Biochemist: What is the target, and where is the nanobody meant to sit?

Structural biologist: It is archease, a protein from Archaea. The site spans a helical surface and neighboring strands and loops, mixing charged and aromatic side chains. Every structure and outcome here is a computational prediction, not an assay result.

Biochemist: The target sequence is: MRLSDKEEQEKRFKFLEHTADAYIEARGESLEEAYANAAIAMFQVMTETSKVEPKTEESIEVEGKDLSSLLYSWLEELLVRHEIKNRLYSKFHIEIIEAQRESYRLKAKIYGEDFNSKKHPSKTEVKAVTFHMMEIDQSGDQNRIRFVLDL

The starting nanobody is: EVQLVESGGGLVQPGGSLRLSCAASGRIDSILEEAWYRQAPGKGRELVAGITKAGRTYYADSVKGRFTISRDNAKNTLYLQMNSLRPEDTAVYYCVAFVRILRRGSFSGAKIEEYWGQGTLVTVSS

Folding the sequences together gives this model.
């Protein structure tokens, strides 16, 4: 990964110190952008996302009782699709995160391609999304989220 | 669709031990993660310990080294072994299961639901 790629990545997310898991901080000017950058970070754990072409479009919709449950649902659904379809994703366009009476809904389009062992590096398997140390902080001028992936 | 029943709470002296149990029934194969939370009088619920579907455990800093979460898959029971108890551990303890479900008719994808037990009181006092 080139130095300029690292600088662009750090605007979106960074890996925090943890002993055995991936601890991720993702940021965005909107909540939608922060959640999209969280998804990019999860796939960056598993592969090199710059080598994943955004060829195939999929529509996705998830719900959660609060923003943390919504983040969990979002990342878990992506992980399930990755596992079932053997597909990697590199572009995430969250159309909206909207409050409903008793929940939140997220609608998105996601983009990727089928896994190809000659093209896509296999880095680290993500076994699960967790609520461990999950934080969503909207108090600053950026939306900041933090979460732990079970490797 | 998941029912959780806690047991094992009670009165114990500082330095003592208790083991809490949380029996799960219903559609338990949909559980993604389980945890223990506690709520002291006048305070919000706080995470105590959790366990992922892969079996990885994690703990609040205040209980690390004293509490151990575990799961018996044959009995569908979550445990919290609490050692070296302190007065500040006094709280109602709740188990929770986080479950992936699909909404019938919507076909919009997964939703994560929380199922909570009724709680079991732990009092640590001389």
């Amino acid at each position: 990964m080139r130095l300029s790629d690292k600088e662009e990545q750090e605007k979106r997310f960074k890996f925090l110190e943890h002993t055995a898991d991936a601890y991720i901080e993702a940021r965005g000017e909107s909540l939608e952008e922060a959640y999209a950058n969280a998804a990019i970070a999860m796939f960056q754990v598993m592969t090199e996302t710059s080598k994943v072409e955004p060829k195939t479009e999929e529509s996705i919709e998830v719900e959660g009782k609060d923003l943390s449950s919504l983040l969990y649902s979002w990342l878990e659904e992506l992980l399930v699709r990755h596992e079932i379809k053997n597909r990697l994703y590199s572009k995430f366009h969250i159309e909206i995160i909207e409050a409903q009476r008793e929940s939140y809904r997220l609608k998105a389009k996601i983009y990727g391609e089928d896994f190809n062992s000659k093209k896509h590096p296999s880095k680290t398997e993500v076994k699960a999304v967790t609520f461990h140390m999950m934080e969503i902080d909207q108090s600053g001028d950026q939306n900041r989220i933090r979460f732990v992936l079970d490797l | 669709e998941v029912q959780l029943v806690e047991s094992g709470g009670g009165l114990v002296q500082p330095g003592g031990s208790l083991r809490l149990s949380c029996a799960a029934s219903g559609r338990i194969d949909s559980i993604l993660e389980e945890a223990w939370y506690r709520q002291a009088p006048g305070k919000g619920r706080e995470l105590v310990a959790g366990i992922t579907k892969a079996g990885r455990t994690y703990y609040a800093d205040s209980v690390k080294g004293r509490f151990t979460i575990s799961r018996d898959n044959a009995k569908n029971t979550l445990y919290l072994q609490m050692n070296s108890l302190r007065p500040e551990d006094t709280a109602v303890y709740y188990c929770v299961a986080f479950v992936r479900i699909l909404r019938r008719g919507s076909f919009s994808g997964a939703k994560i639901e929380e199922y909570w037990g009724q709680g079991t009181l732990v009092t640590v006092s001389s």

Numbering runs sequentially along each chain, not by an antibody scheme, and all replacements are in the binder. What does R to H at position 100 do?

Structural biologist: It is predicted to weaken binding relative to the start. R100, in CDR3, forms a salt bridge with target E77 and rests against target V80. The variant cannot be placed reliably, but a shorter, mostly neutral histidine probably cannot keep that bridge.

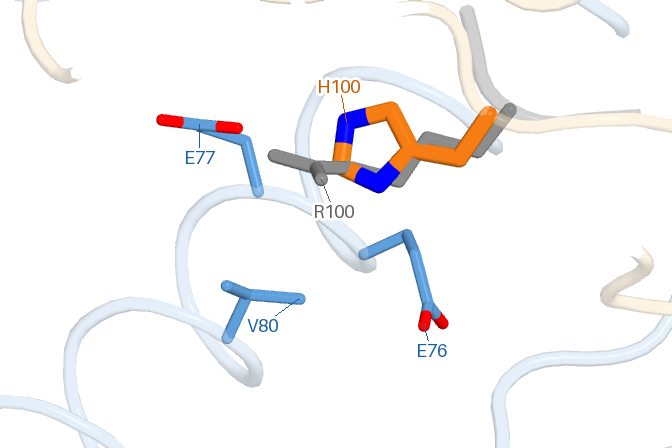
R to H at position 100 near target E76, E77 and V80, with the old side chain gray, the new one orange and target residues blue. The close-ups each come from a single predicted structure, whose polar contacts are dashed; only those that persist from model to model count as bonds in the text.

Biochemist: What about Y to S at position 58 with G to H at position 109?

Structural biologist: The pair is expected to hurt. Y58 in CDR2 lies against target H132, while G109 in CDR3 only grazes target E61. The new arrangement is uncertain, and this variant cannot separate the replacements.

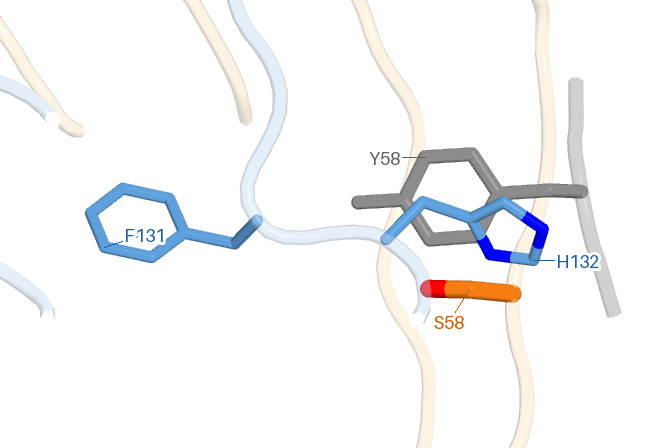
Y to S at position 58, with target F131 and H132.

Biochemist: And R to K at position 100 with R to H at position 103?

Structural biologist: That is computed to be unfavorable. These CDR3 arginines form salt bridges with target E77 and E63, respectively. Lysine keeps the charge with different geometry and histidine largely loses it, but with no dependable model, either could be responsible.

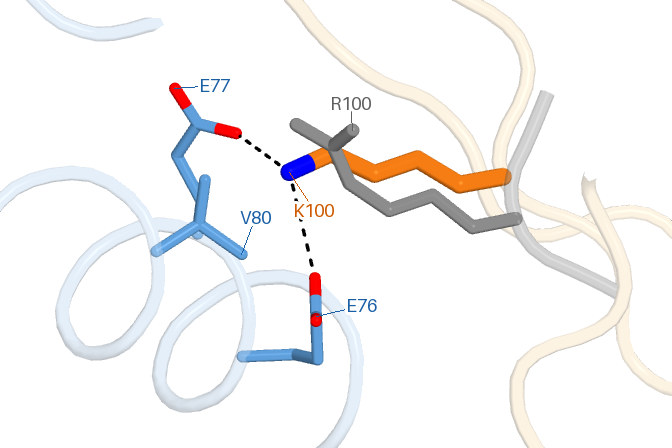
R to K at position 100, with target E76, E77 and V80.

Biochemist: How about A to S at position 54 with Y to F at position 58?

Structural biologist: Together they are predicted to diminish binding. In CDR2, A54 touches target K127 and Y58 touches target H132. One position gains a hydroxyl and the other loses one; which matters is unclear, as are the resulting contacts.

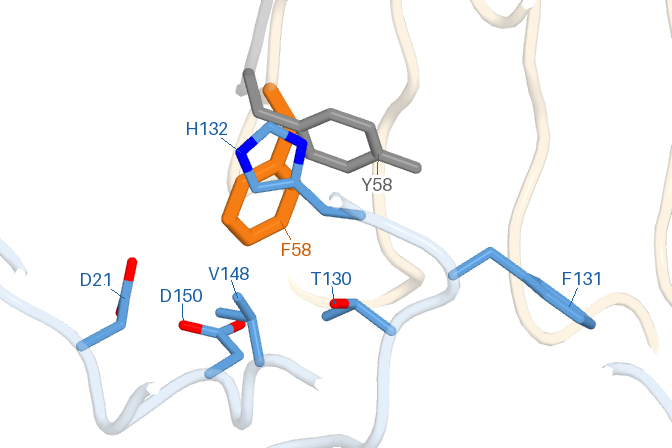
Y to F at position 58, with target residues including T130, H132 and D150.

Biochemist: And Y to T at position 58 with S to V at position 108?

Structural biologist: This variant is also expected to hurt. It removes the ring that meets target H132 and puts a hydrophobic group where S108, in CDR3, brushes target E61. It has no trustworthy placement, so the cause stays open.

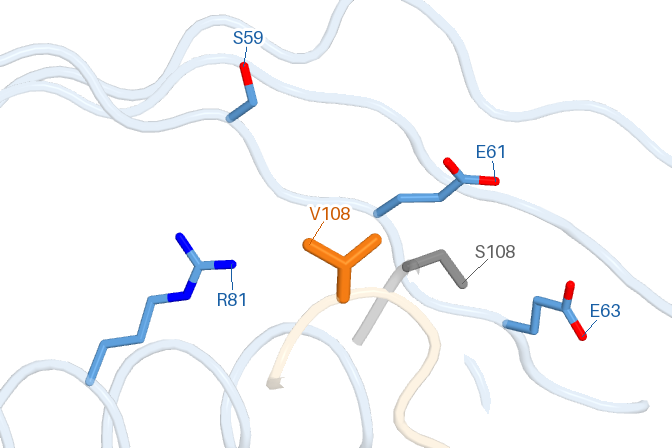
S to V at position 108, with target S59, E61, E63 and R81.

Biochemist: What does Y to S at position 58 do alone?

Structural biologist: It is predicted to weaken binding even without a change at position 109. The new contacts are unresolved, but serine is presumably too small to cover target H132 as tyrosine does.

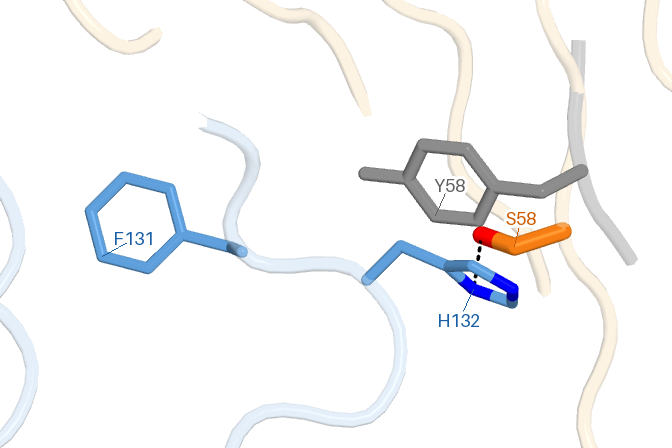
Y to S at position 58, beside target F131 and H132.

Biochemist: What about K to Y at position 53?

Structural biologist: It is computed to be unfavorable, leaving the start as the best design so far. K53 in CDR2 only skims target E76, and the variant's position is uncertain, so contacts explain little. Losing a positive charge near that glutamate may contribute.

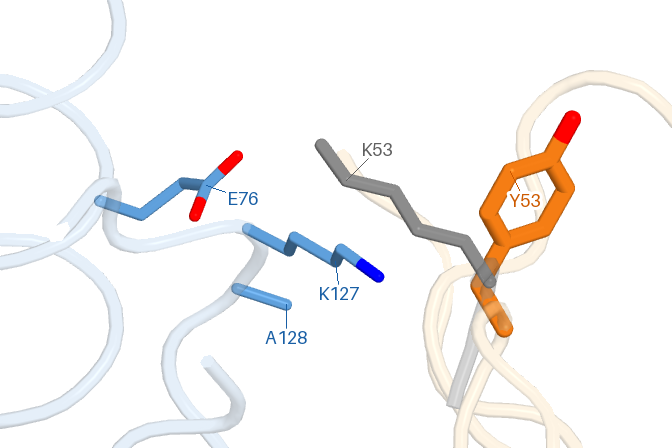
K to Y at position 53, with target E76, K127 and A128.

Biochemist: And F to W at position 98?

Structural biologist: The modelled interface improves, and this becomes the best design so far. Either ring at this CDR3 position sits against target F131, and the larger indole may cover it more fully. Binder E33, in CDR1, also gains packing against target F131, though it loses its hydrogen bond to target Y72.

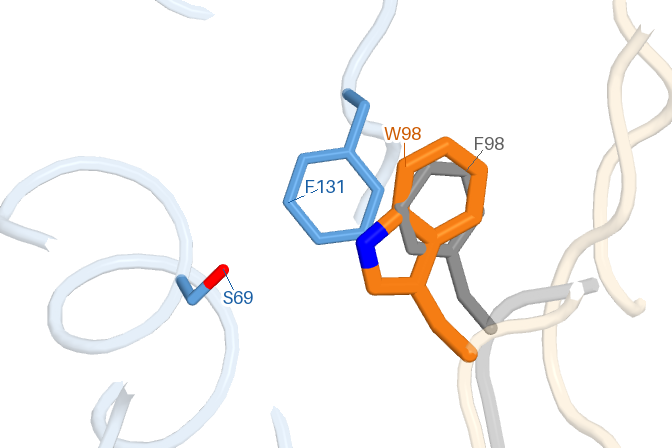
F to W at position 98, with target S69 and F131.

Biochemist: Keeping W98, what about R to S at position 100 with G to R at position 109?

Structural biologist: That is predicted to weaken binding greatly. Serine cannot keep the salt bridge to target E77, and arginine adds bulk where glycine lightly touches target E61, E77 and R81. Lost pairing and crowding are both plausible, with no reliable structure to decide.

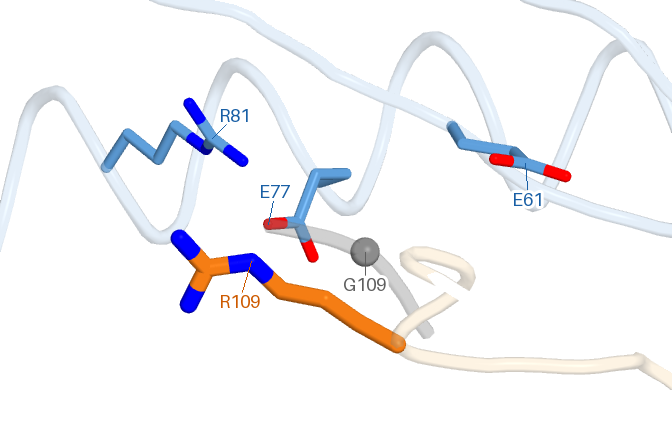
G to R at position 109, with target E61, E77 and R81.

Biochemist: And R to F at position 56?

Structural biologist: It is expected to hurt badly. R56 in CDR2 forms salt bridges with target D21 and D150 and a hydrogen bond to the backbone of target L151. The variant has no clear binding mode, probably because an uncharged ring suits this acidic patch poorly.

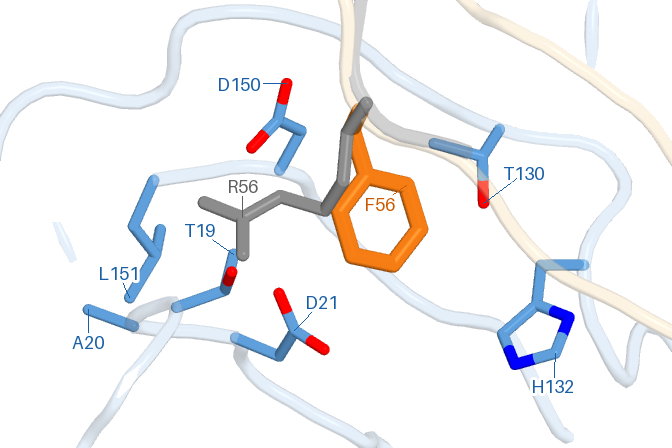
R to F at position 56, with target residues including D21, D150 and L151.

Biochemist: How about A to D at position 110 with K to R at position 111?

Structural biologist: The combination is computed to be highly unfavorable. In CDR3, A110 hydrogen-bonds backbone to backbone with target E63, and K111 forms a salt bridge with that glutamate. Aspartate might be repelled there, but the new geometry is unknown and neither replacement is isolated.

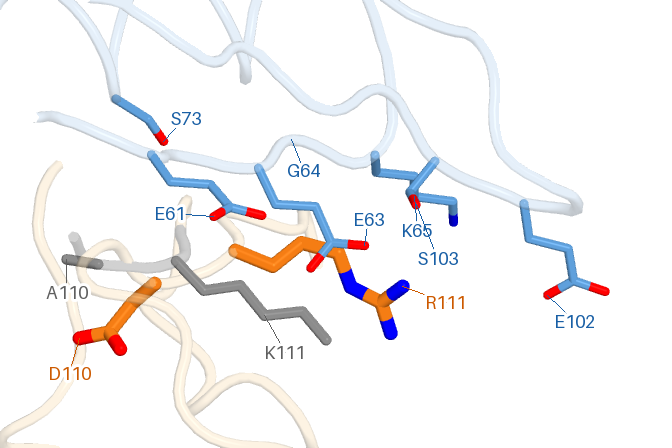
A to D at position 110 and K to R at position 111, with target residues including E61, E63 and K65.

Biochemist: What about Y to L at position 58?

Structural biologist: It is predicted to diminish binding sharply. Tyrosine's contact with target H132 gives way to no well-defined arrangement. I infer that hydrophobicity is not enough, and that the flat ring, perhaps with its hydroxyl, matters.

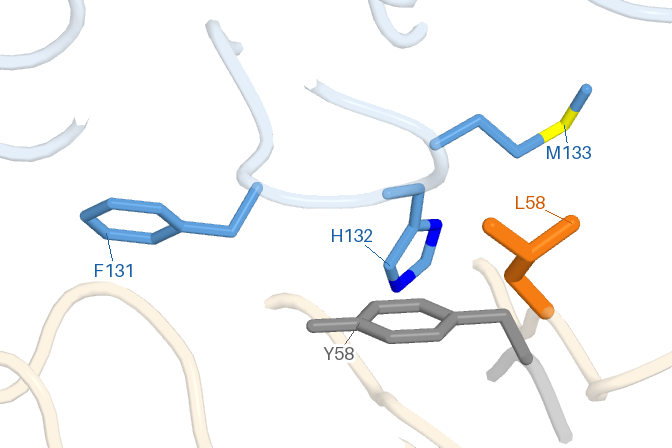
Y to L at position 58, with target F131, H132 and M133.

Biochemist: And I to L at position 112?

Structural biologist: That is predicted to boost binding greatly, so it joins W98 in the best design so far. Isoleucine, in CDR3, contacts target Y72 and S73. Leucine keeps Y72 and the backbone hydrogen bond with target E63, but trades S73 for target S69 and F131. Binder E33 also regains its hydrogen bond to target Y72 and packs against it. Branching farther from the backbone seems to fit these aromatic residues better.

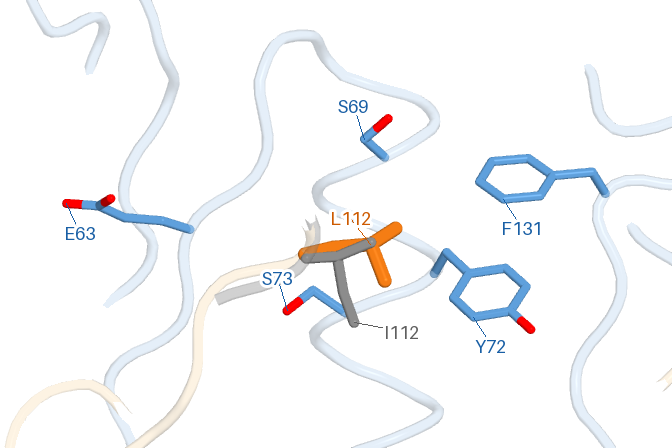
I to L at position 112, with target E63, S69, Y72, S73 and F131.

Biochemist: From there, what does T to K at position 52 do?

Structural biologist: The modelled interface deteriorates severely. T52 in CDR2 touches target T130 and hydrogen-bonds to target D150. Lysine still touches T130, but bonds instead to target Y72 and the backbone of target V129, while binder E33 gains a hydrogen bond to T130. Meanwhile binder K53 loses a salt bridge to target E76, binder A54 leaves target K127, and binder S108 loses a backbone hydrogen bond to target R81. The long side chain probably makes its contacts at its neighbors' expense.

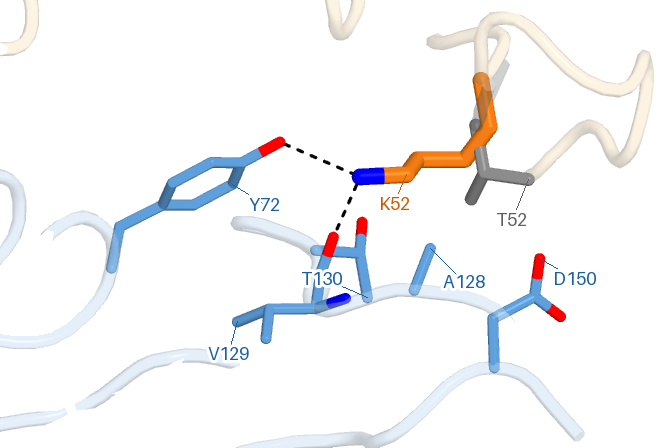
T to K at position 52, with target Y72, A128, V129, T130 and D150.

Biochemist: And E to A at position 114?

Structural biologist: It is expected to hurt considerably. In the best design so far, E114 in CDR3 lies against target K65 in a salt bridge. Alanine offers neither the charge nor the reach, a likely explanation, although the variant cannot be positioned with confidence.

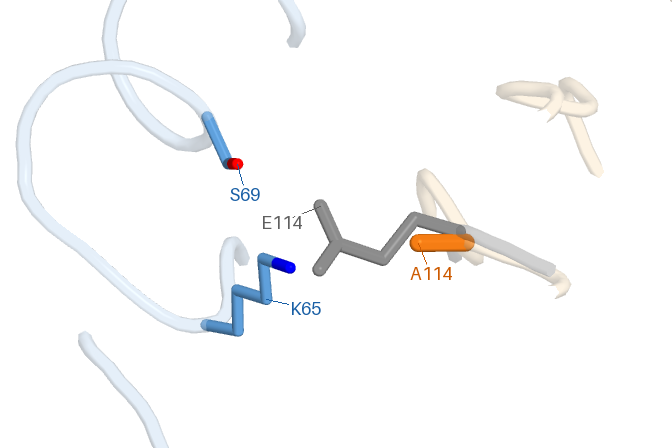
E to A at position 114, with target K65 and S69.

Biochemist: What about R to K at position 56 with R to G at position 103?

Structural biologist: The pair is predicted to strengthen binding, and both replacements carry forward. Like the arginine in the preceding best design, K56 forms a salt bridge with target D21 and contacts target D150. G103 gives up arginine's salt bridges to target E61 and E63 and makes no lasting contact. The contacts do not explain the gain, and neither replacement can take the credit alone.

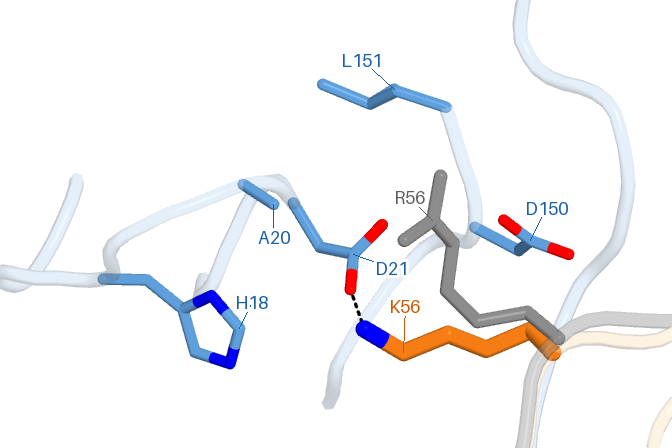
R to K at position 56, with target residues including D21, D150 and L151.

Biochemist: And E to F at position 114?

Structural biologist: It is computed to be strongly unfavorable. No dependable complex emerges, but like alanine, phenylalanine cannot form the salt bridge to target K65. That suggests bulk is no substitute for charge here.

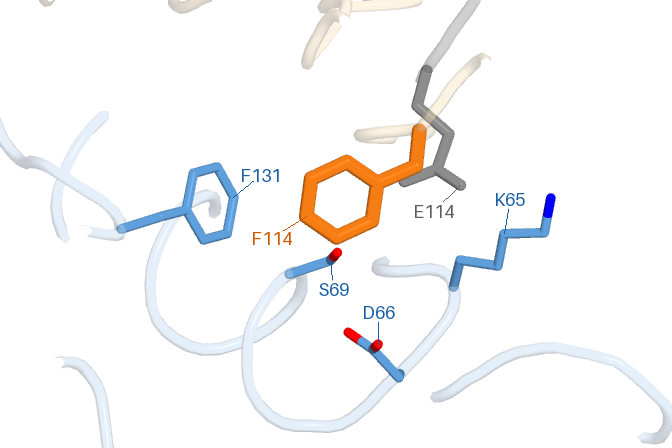
E to F at position 114, with target K65, D66, S69 and F131.

Biochemist: Which design is best overall?

Structural biologist: The variant carrying K56, W98, G103 and L112, which is predicted to bind far better than the start and has a confidently modelled interface.

Its sequence is: EVQLVESGGGLVQPGGSLRLSCAASGRIDSILEEAWYRQAPGKGRELVAGITKAGKTYYADSVKGRFTISRDNAKNTLYLQMNSLRPEDTAVYYCVAWVRILGRGSFSGAKLEEYWGQGTLVTVSS

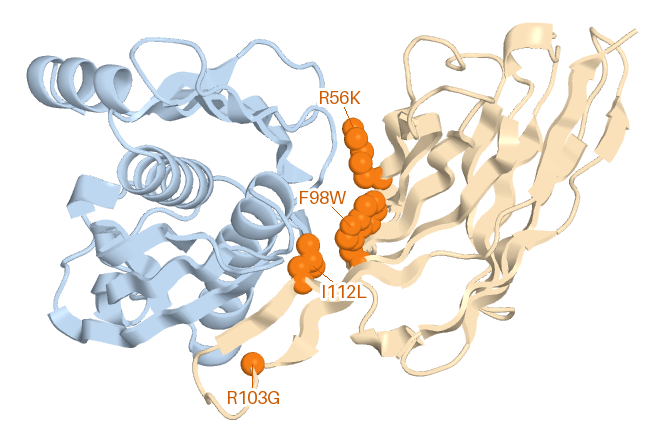
The whole final complex, with the target pale blue, the binder pale orange and side chains that differ from the start as orange spheres.

Biochemist: So what does this target want from a binder?

Structural biologist: The predictions favor well-fitted hydrophobic side chains at its aromatic patch: tryptophan at 98 against target F131, and leucine at 112 against target Y72 and F131, supported by binder L32 and E33. They favor tyrosine at 58 against target H132 and a compact hydrogen-bonding threonine at 52. The backbone of binder A110 and L112 pairs with the target strand bearing E61 and E63.

Around these, they favor complementary charges: lysine or arginine at 56 for target D21, arginine at 100 for target E77, and glutamate at 114 for target K65. The salt bridges from binder position 103 appear dispensable, at least alongside K56. The predictions argue against removing the charge at 53, 56, 100 or 114, replacing the tyrosine at 58 with a small or aliphatic residue, or putting a long lysine at 52.